The starting design was an 83-residue minibinder of four helices, set against a DUF7683 domain-containing protein from Pseudomonas.

Target sequence: MTYEVYGIPANSDLAVFETDLPSTVNTETLASIMGWESEEDAFLDYRLTPEQISDIEHLATIELPKELALYLSCHA

Starting binder sequence: MTLAERVRRAVVETLYSDELFEAFLARLREEYREAGYSEENFQRKAAAFRRLFAAVQTGRYTEAHQPLLRAFRRYLARMLRAQ

All structures and binding outcomes described here were predicted by computer, and none was measured.

Helix 4 of the binder supplied much of the interface. Its P67, L68 and A71 lay on the target loop bearing L44 and D45, its R74 formed salt bridges with the target's strand residues E4 and E18, and its Y75 and R78 leaned on target H75. Helix 3 covered target F43, while helix 2 and the following loop met the target's chain ends, M1 and A76. Helix 1 reached a second target loop at D13 and L14.

In the first mutant, the R44Y swap in the binder was predicted to be neutral for binding. The helix 3 arginine had paired with target E39 and rested on F43. Tyrosine gave up the salt bridge but lay against target E39, E40 and F43, suggesting that the charge pair was dispensable. The starting design remained the running best.

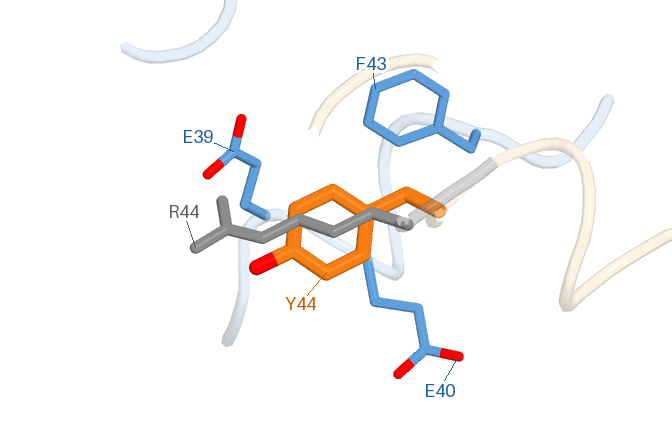
R44Y beside target E39, E40 and F43, with the old side chain in gray, the new one in orange and target residues in blue. The close-ups each come from a single predicted structure, whose polar contacts are dashed; only those that persist from model to model count as bonds in the text.

The next mutant combined A4Q and A77E, which were highly beneficial for predicted binding. Alanine 4 in helix 1 had only grazed target L14, and alanine 77 in helix 4 had no lasting partner. Both longer side chains settled against L14, with Q4 hydrogen bonding to target S12 and the D13 backbone, and E77 to the A15 backbone. Loops often leave backbone groups free for such polar partners, which may explain the gain, though neither swap could be credited alone. Both were carried forward.

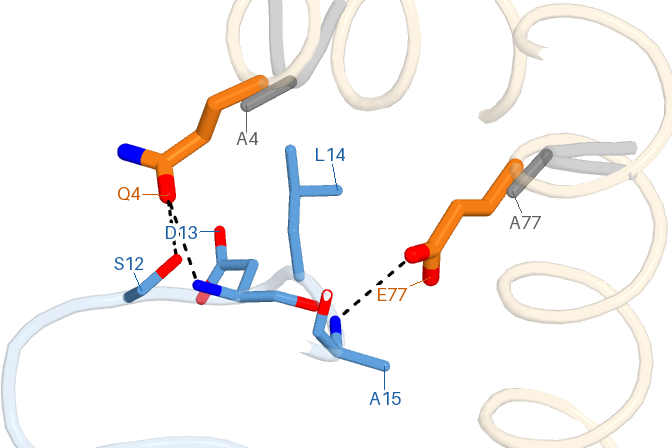
A4Q and A77E with target S12, D13, L14 and A15.

In the mutant with K45Y and E77I, the modelled interaction was weakened. On helix 3, tyrosine kept the lysine's packing and backbone hydrogen bond at target F43 and also reached M1. Isoleucine still touched target L14 but could not bond to the A15 backbone, and binder Q4 lost its hydrogen bonds too. These polar losses were a plausible cause, although the swaps were not tested apart.

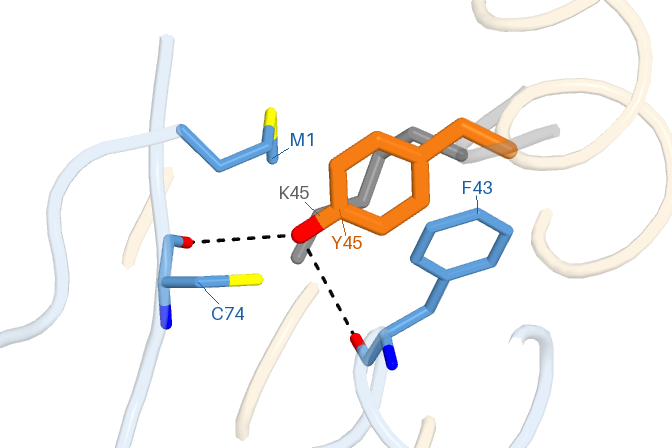
K45Y with target M1, F43 and C74.

Introducing E77R gave much looser predicted binding. Arginine found a salt bridge with target E18 but abandoned L14 and the A15 backbone. On helix 1, binder L3 came away from L14 and Q4 lost its hydrogen bonds. A new charge pair was apparently poor compensation for a loosened hold on this loop.

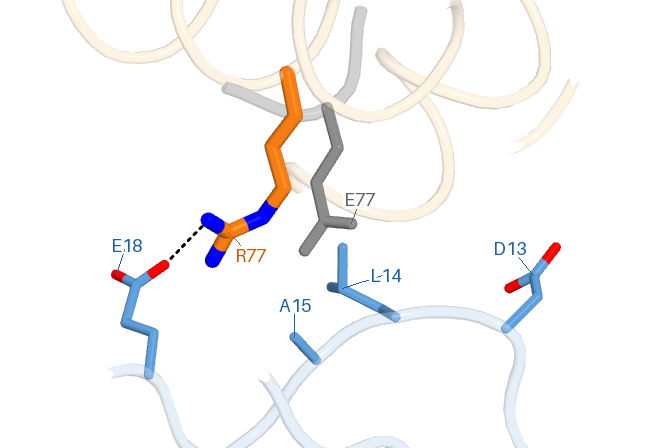
E77R with target D13, L14, A15 and E18.

The computed affinity of the R8A mutant, set against the running best, came out about even. Shortening this helix 1 arginine removed its salt bridge with target D13, and binder Q4 lost its bond to the D13 backbone. Salt bridges near a protein's surface compete with water, which may be why this one counted for little. The swap was not kept.

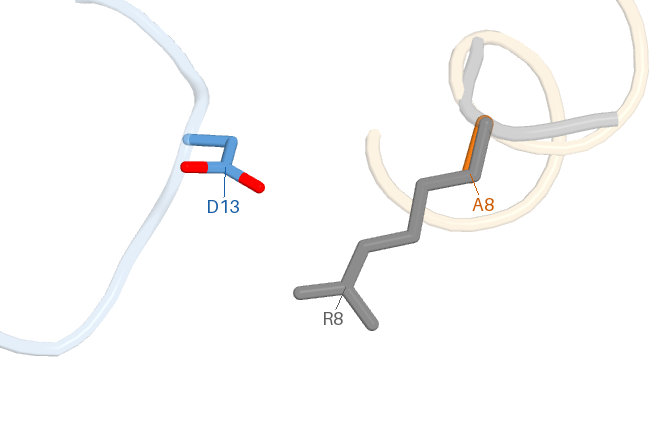
R8A beside target D13.

The A48V swap was predicted to help binding. Alanine on helix 3 had scarcely reached target L44, whereas valine fitted against target E40, F43 and L44, and binder R51 gained a salt bridge with that E40. The added bulk probably covered more of the hydrophobic patch formed by F43 and L44. This mutant became the running best.

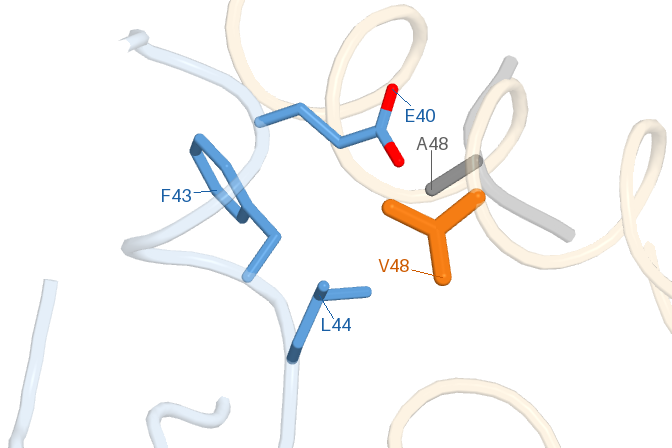
A48V with target E40, F43 and L44.

For binding to the target, A71P was computed to be harmful. Proline sat against target D45 just as alanine had, but contacts slipped elsewhere, including binder P67 with target Y46 and binder R51 with target E40. Proline lacks the amide hydrogen that a helix needs, so it may have distorted helix 4.

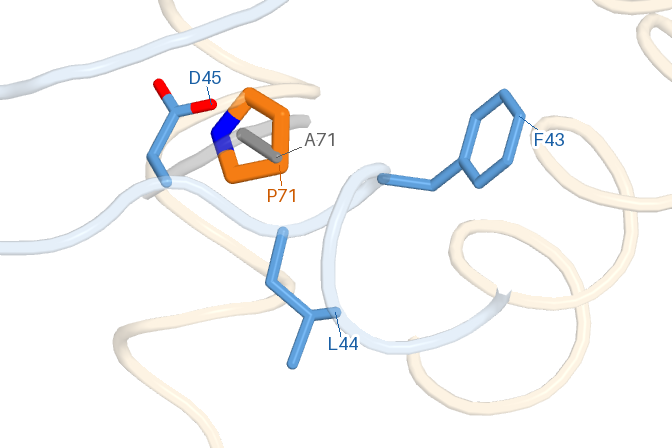
A71P with target F43, L44 and D45.

In the V48Y mutant, the predicted interaction was preserved. Tyrosine stayed against target E40 and F43 and hydrogen bonded to the glutamate, but it left L44, and binder K45 lost its bonds to the target backbone. The site seemed to accept a large ring, with gains and losses roughly cancelling. Valine stayed.

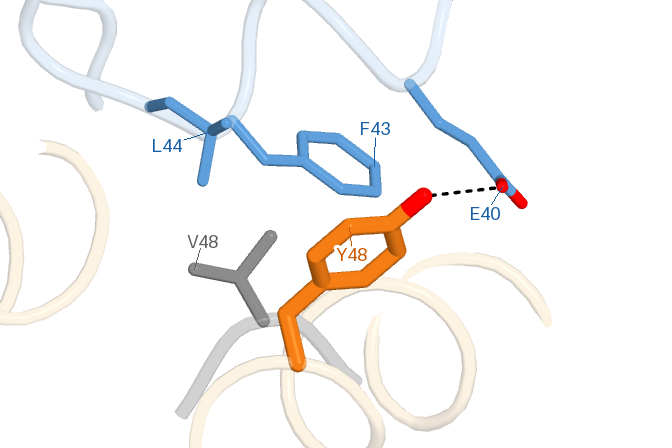
V48Y with target E40, F43 and L44.

Introducing P67F and R74L together led to far looser predicted binding. No reliable placement of this mutant emerged, so its contacts could not be read. Previously, P67 had nestled against target L44 and Y46 with a main-chain hydrogen bond to D45, and R74 had bridged target E4 and E18 while lying on Y6. Leucine could not form those salt bridges, and phenylalanine may have crowded the loop, but the blame could not be divided between the two helix 4 swaps.

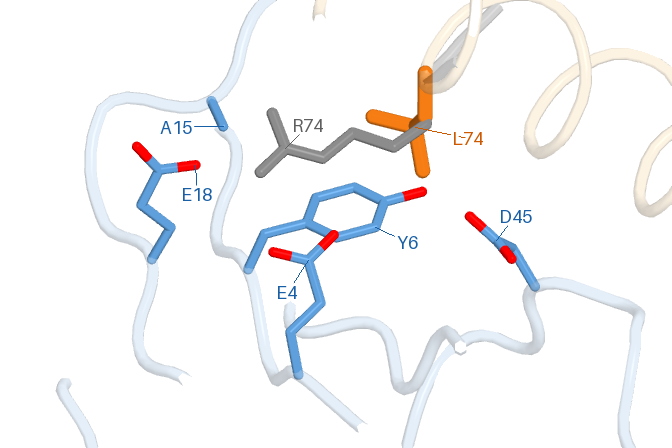
R74L, laid onto the earlier design's pose, with target E4, Y6, A15, E18 and D45.

The expected affinity of the R44N mutant came out level with the running best, which stayed unchanged. Asparagine kept contact with target F43 but lost the salt bridge to E39, and the binder's own E40 now lay near that acid. Once more, a positive charge at this position appeared unnecessary.

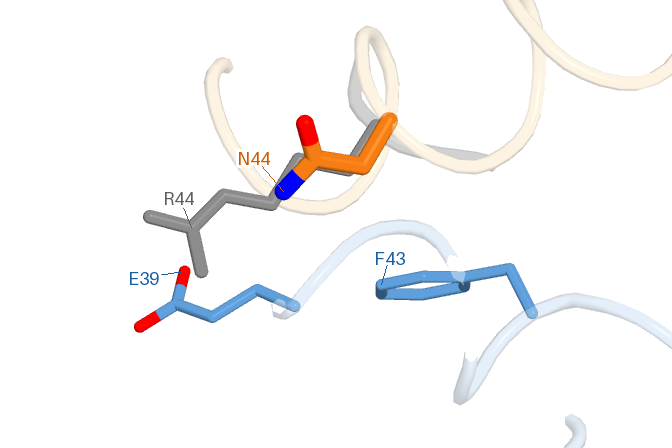
R44N beside target E39 and F43.

The Q4V swap hurt predicted binding. Valine still touched target L14, but its short, nonpolar side chain could not reproduce glutamine's hydrogen bonds to S12 and the D13 backbone. This single swap showed that Q4 mattered in its own right, probably through the reach of its amide.

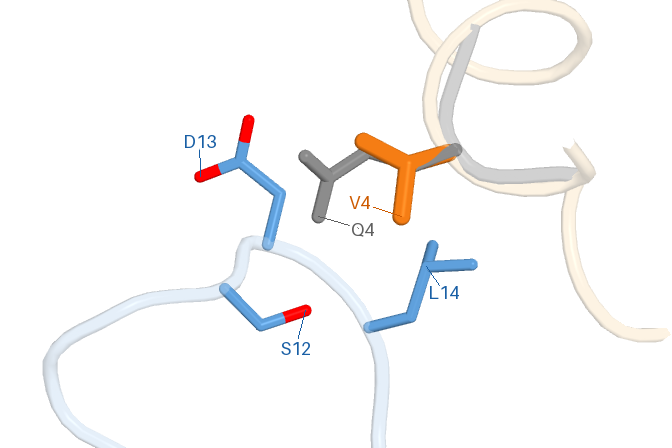
Q4V with target S12, D13 and L14.

For modelled binding, the pairing of R51H and L68V was inconsequential. Histidine on helix 3 dropped the salt bridge to target E40 and found no regular partner. Valine on helix 4 touched target L44 as leucine had, and binder A71 made contact with L44 while V48 lost it. The patch seemed to tolerate some reshuffling of its nonpolar cover. Neither swap was kept.

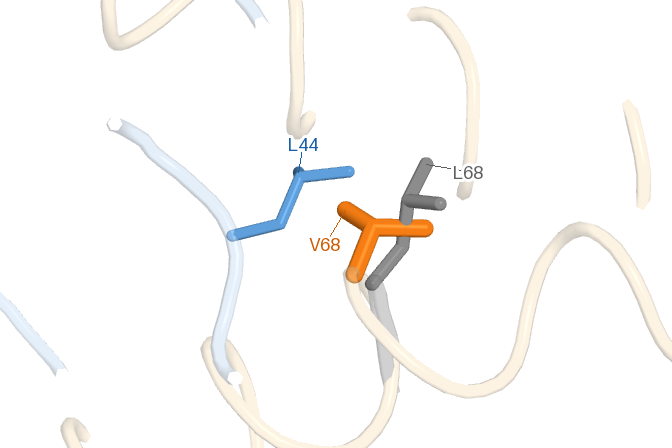
L68V beside target L44.

In the mutant with V48S and R70G, the predicted interaction was greatly weakened. Serine lost valine's contacts with target E40, F43 and L44. On helix 4, where arginine had lain across target Y6, D45 and Y71, glycine only brushed the first two. Both swaps stripped away packing surface, and glycine may also have destabilized the helix, so either could have driven the decline.

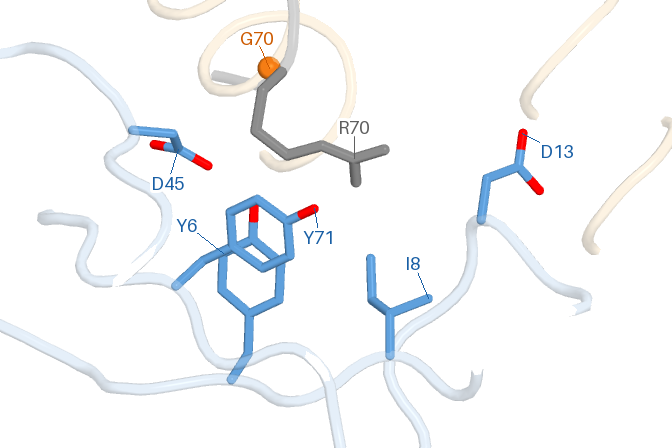
R70G with target Y6, I8, D13, D45 and Y71.

Introducing V7R and Y32F left computed binding steady. On helix 1, position 7 traded contact with target L14 for packing and a backbone hydrogen bond at D13, while binder Q4 lost its hydrogen bonds, perhaps an even exchange. On helix 2, phenylalanine met target M1 and A76 as tyrosine had, so those contacts did not require the hydroxyl. The running best was unchanged.

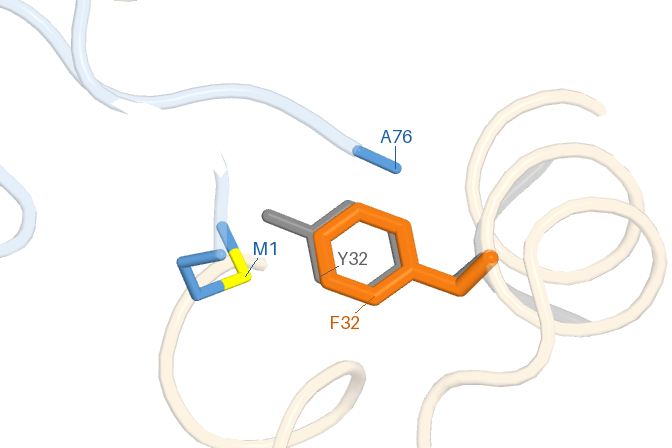
Y32F with target M1 and A76.

The predicted affinity of the R70L mutant came out ahead of the running best. Of arginine's contacts with target Y6, D45 and Y71, leucine kept only the last, and binder R73 came to rest against target D13. The contacts alone did not explain the gain. A compact hydrophobic residue that favors helices may simply have suited the Y71 ring better than a flexible, charged one. R70L was carried forward.

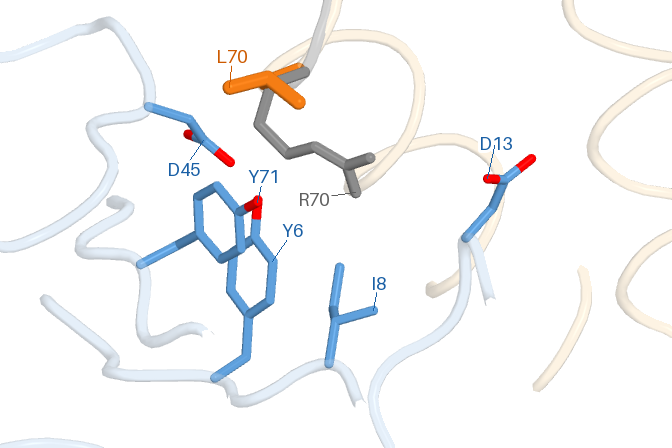
R70L with target Y6, I8, D13, D45 and Y71.

The R78Y swap was computed to be neutral for binding. Arginine on helix 4 had packed against target H75 and hydrogen bonded to it, whereas tyrosine held no consistent contact. Binder Y37 also left target M1, but binder N41 reached F43 and A76 and binder R81 paired with E18, which may have offset the losses. Arginine was retained.

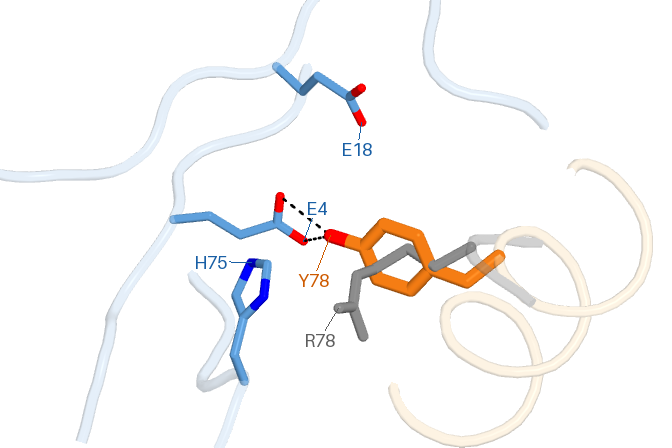
R78Y with target E4, E18 and H75.

For binding to the target, Y37D was predicted to be beneficial. In the loop after helix 2, aspartate kept tyrosine's packing and backbone hydrogen bond at target M1 while giving up A76. Binder N41 came onto target F43, and binder K45 onto C74. The smaller residue may have let helix 3 settle, and its negative charge could suit the free amino group at M1, provided the natural chain really begins there. This mutant became the running best.

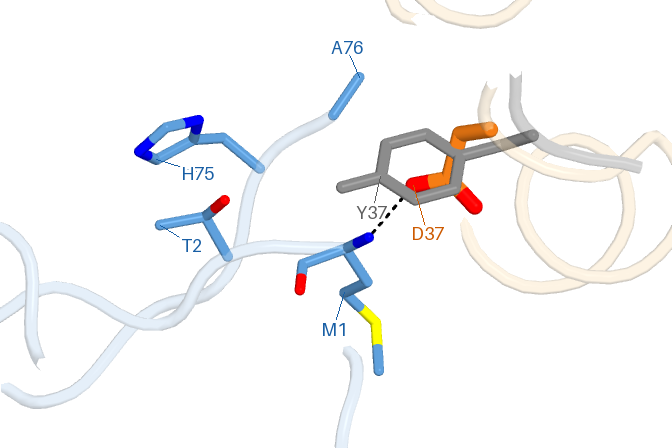
Y37D with target M1, T2, H75 and A76.

In the V48T mutant, the modelled interaction was maintained. Threonine held on to target L44 but no longer touched F43. It shares valine's branched shape, and together with the tyrosine result this suggested that bulk beyond alanine mattered more here than a purely nonpolar surface. Valine was kept.

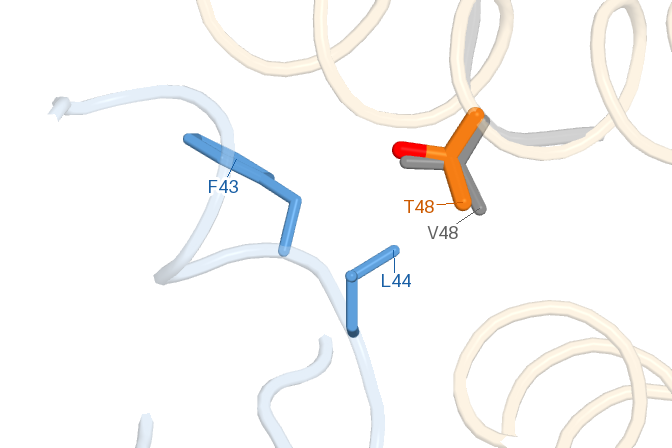
V48T beside target F43 and L44.

With R44L introduced, expected binding held steady. Leucine lay against target E39 and F43 without the arginine's salt bridge, while binder R51 paired with target E40. Like tyrosine and asparagine before it, it preserved contact with F43, and the lost charge seemed to cost little. The swap was not adopted.

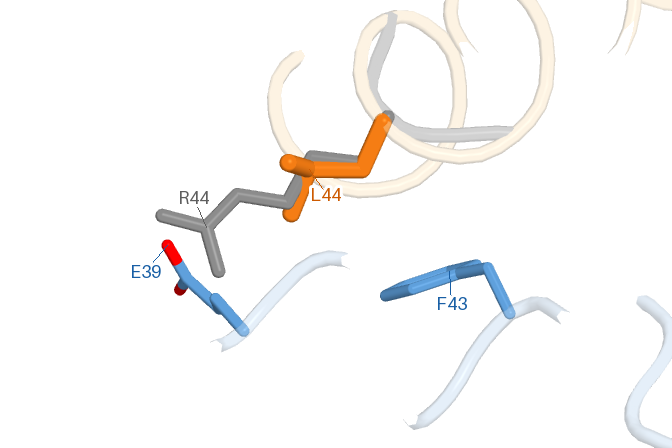
R44L beside target E39 and F43.

The best design overall carried A4Q, Y37D, A48V, R70L and A77E, and it was predicted to bind far better than the starting design.

Final binder sequence: MTLQERVRRAVVETLYSDELFEAFLARLREEYREAGDSEENFQRKAAVFRRLFAAVQTGRYTEAHQPLLLAFRRYLERMLRAQ

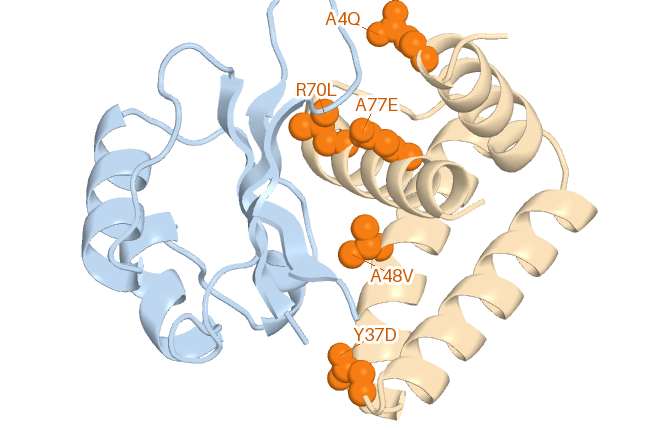
The final complex, with the target in pale blue, the binder in pale orange and the side chains that differ from the start as orange spheres.

Taken together, the predictions favored a binder that met the target loop from S12 to A15 with long polar side chains. Glutamine at binder position 4 and glutamate at 77 each covered L14 and hydrogen bonded to the loop's backbone. Nonpolar packing was favored elsewhere, with valine at 48 over target F43 and L44, where threonine or tyrosine served about as well, and leucine at 70 against target Y71. Aspartate was preferred to tyrosine at 37, beside target M1. Binder P67 on the D45 loop and R74 between target E4 and E18 appeared worth preserving, although they were only changed as a pair.

The predictions disfavored valine at binder position 4, arginine at 77 and proline within helix 4 at 71. They also went against isoleucine at 77 combined with tyrosine at 45, and against shrinking 48 and 70 together to serine and glycine. The binder's arginines at 8, 44, 51 and 78 were replaced with little computed effect, so backbone hydrogen bonds and well-fitted packing were generally better guides on this target than the mere presence of a charge pair.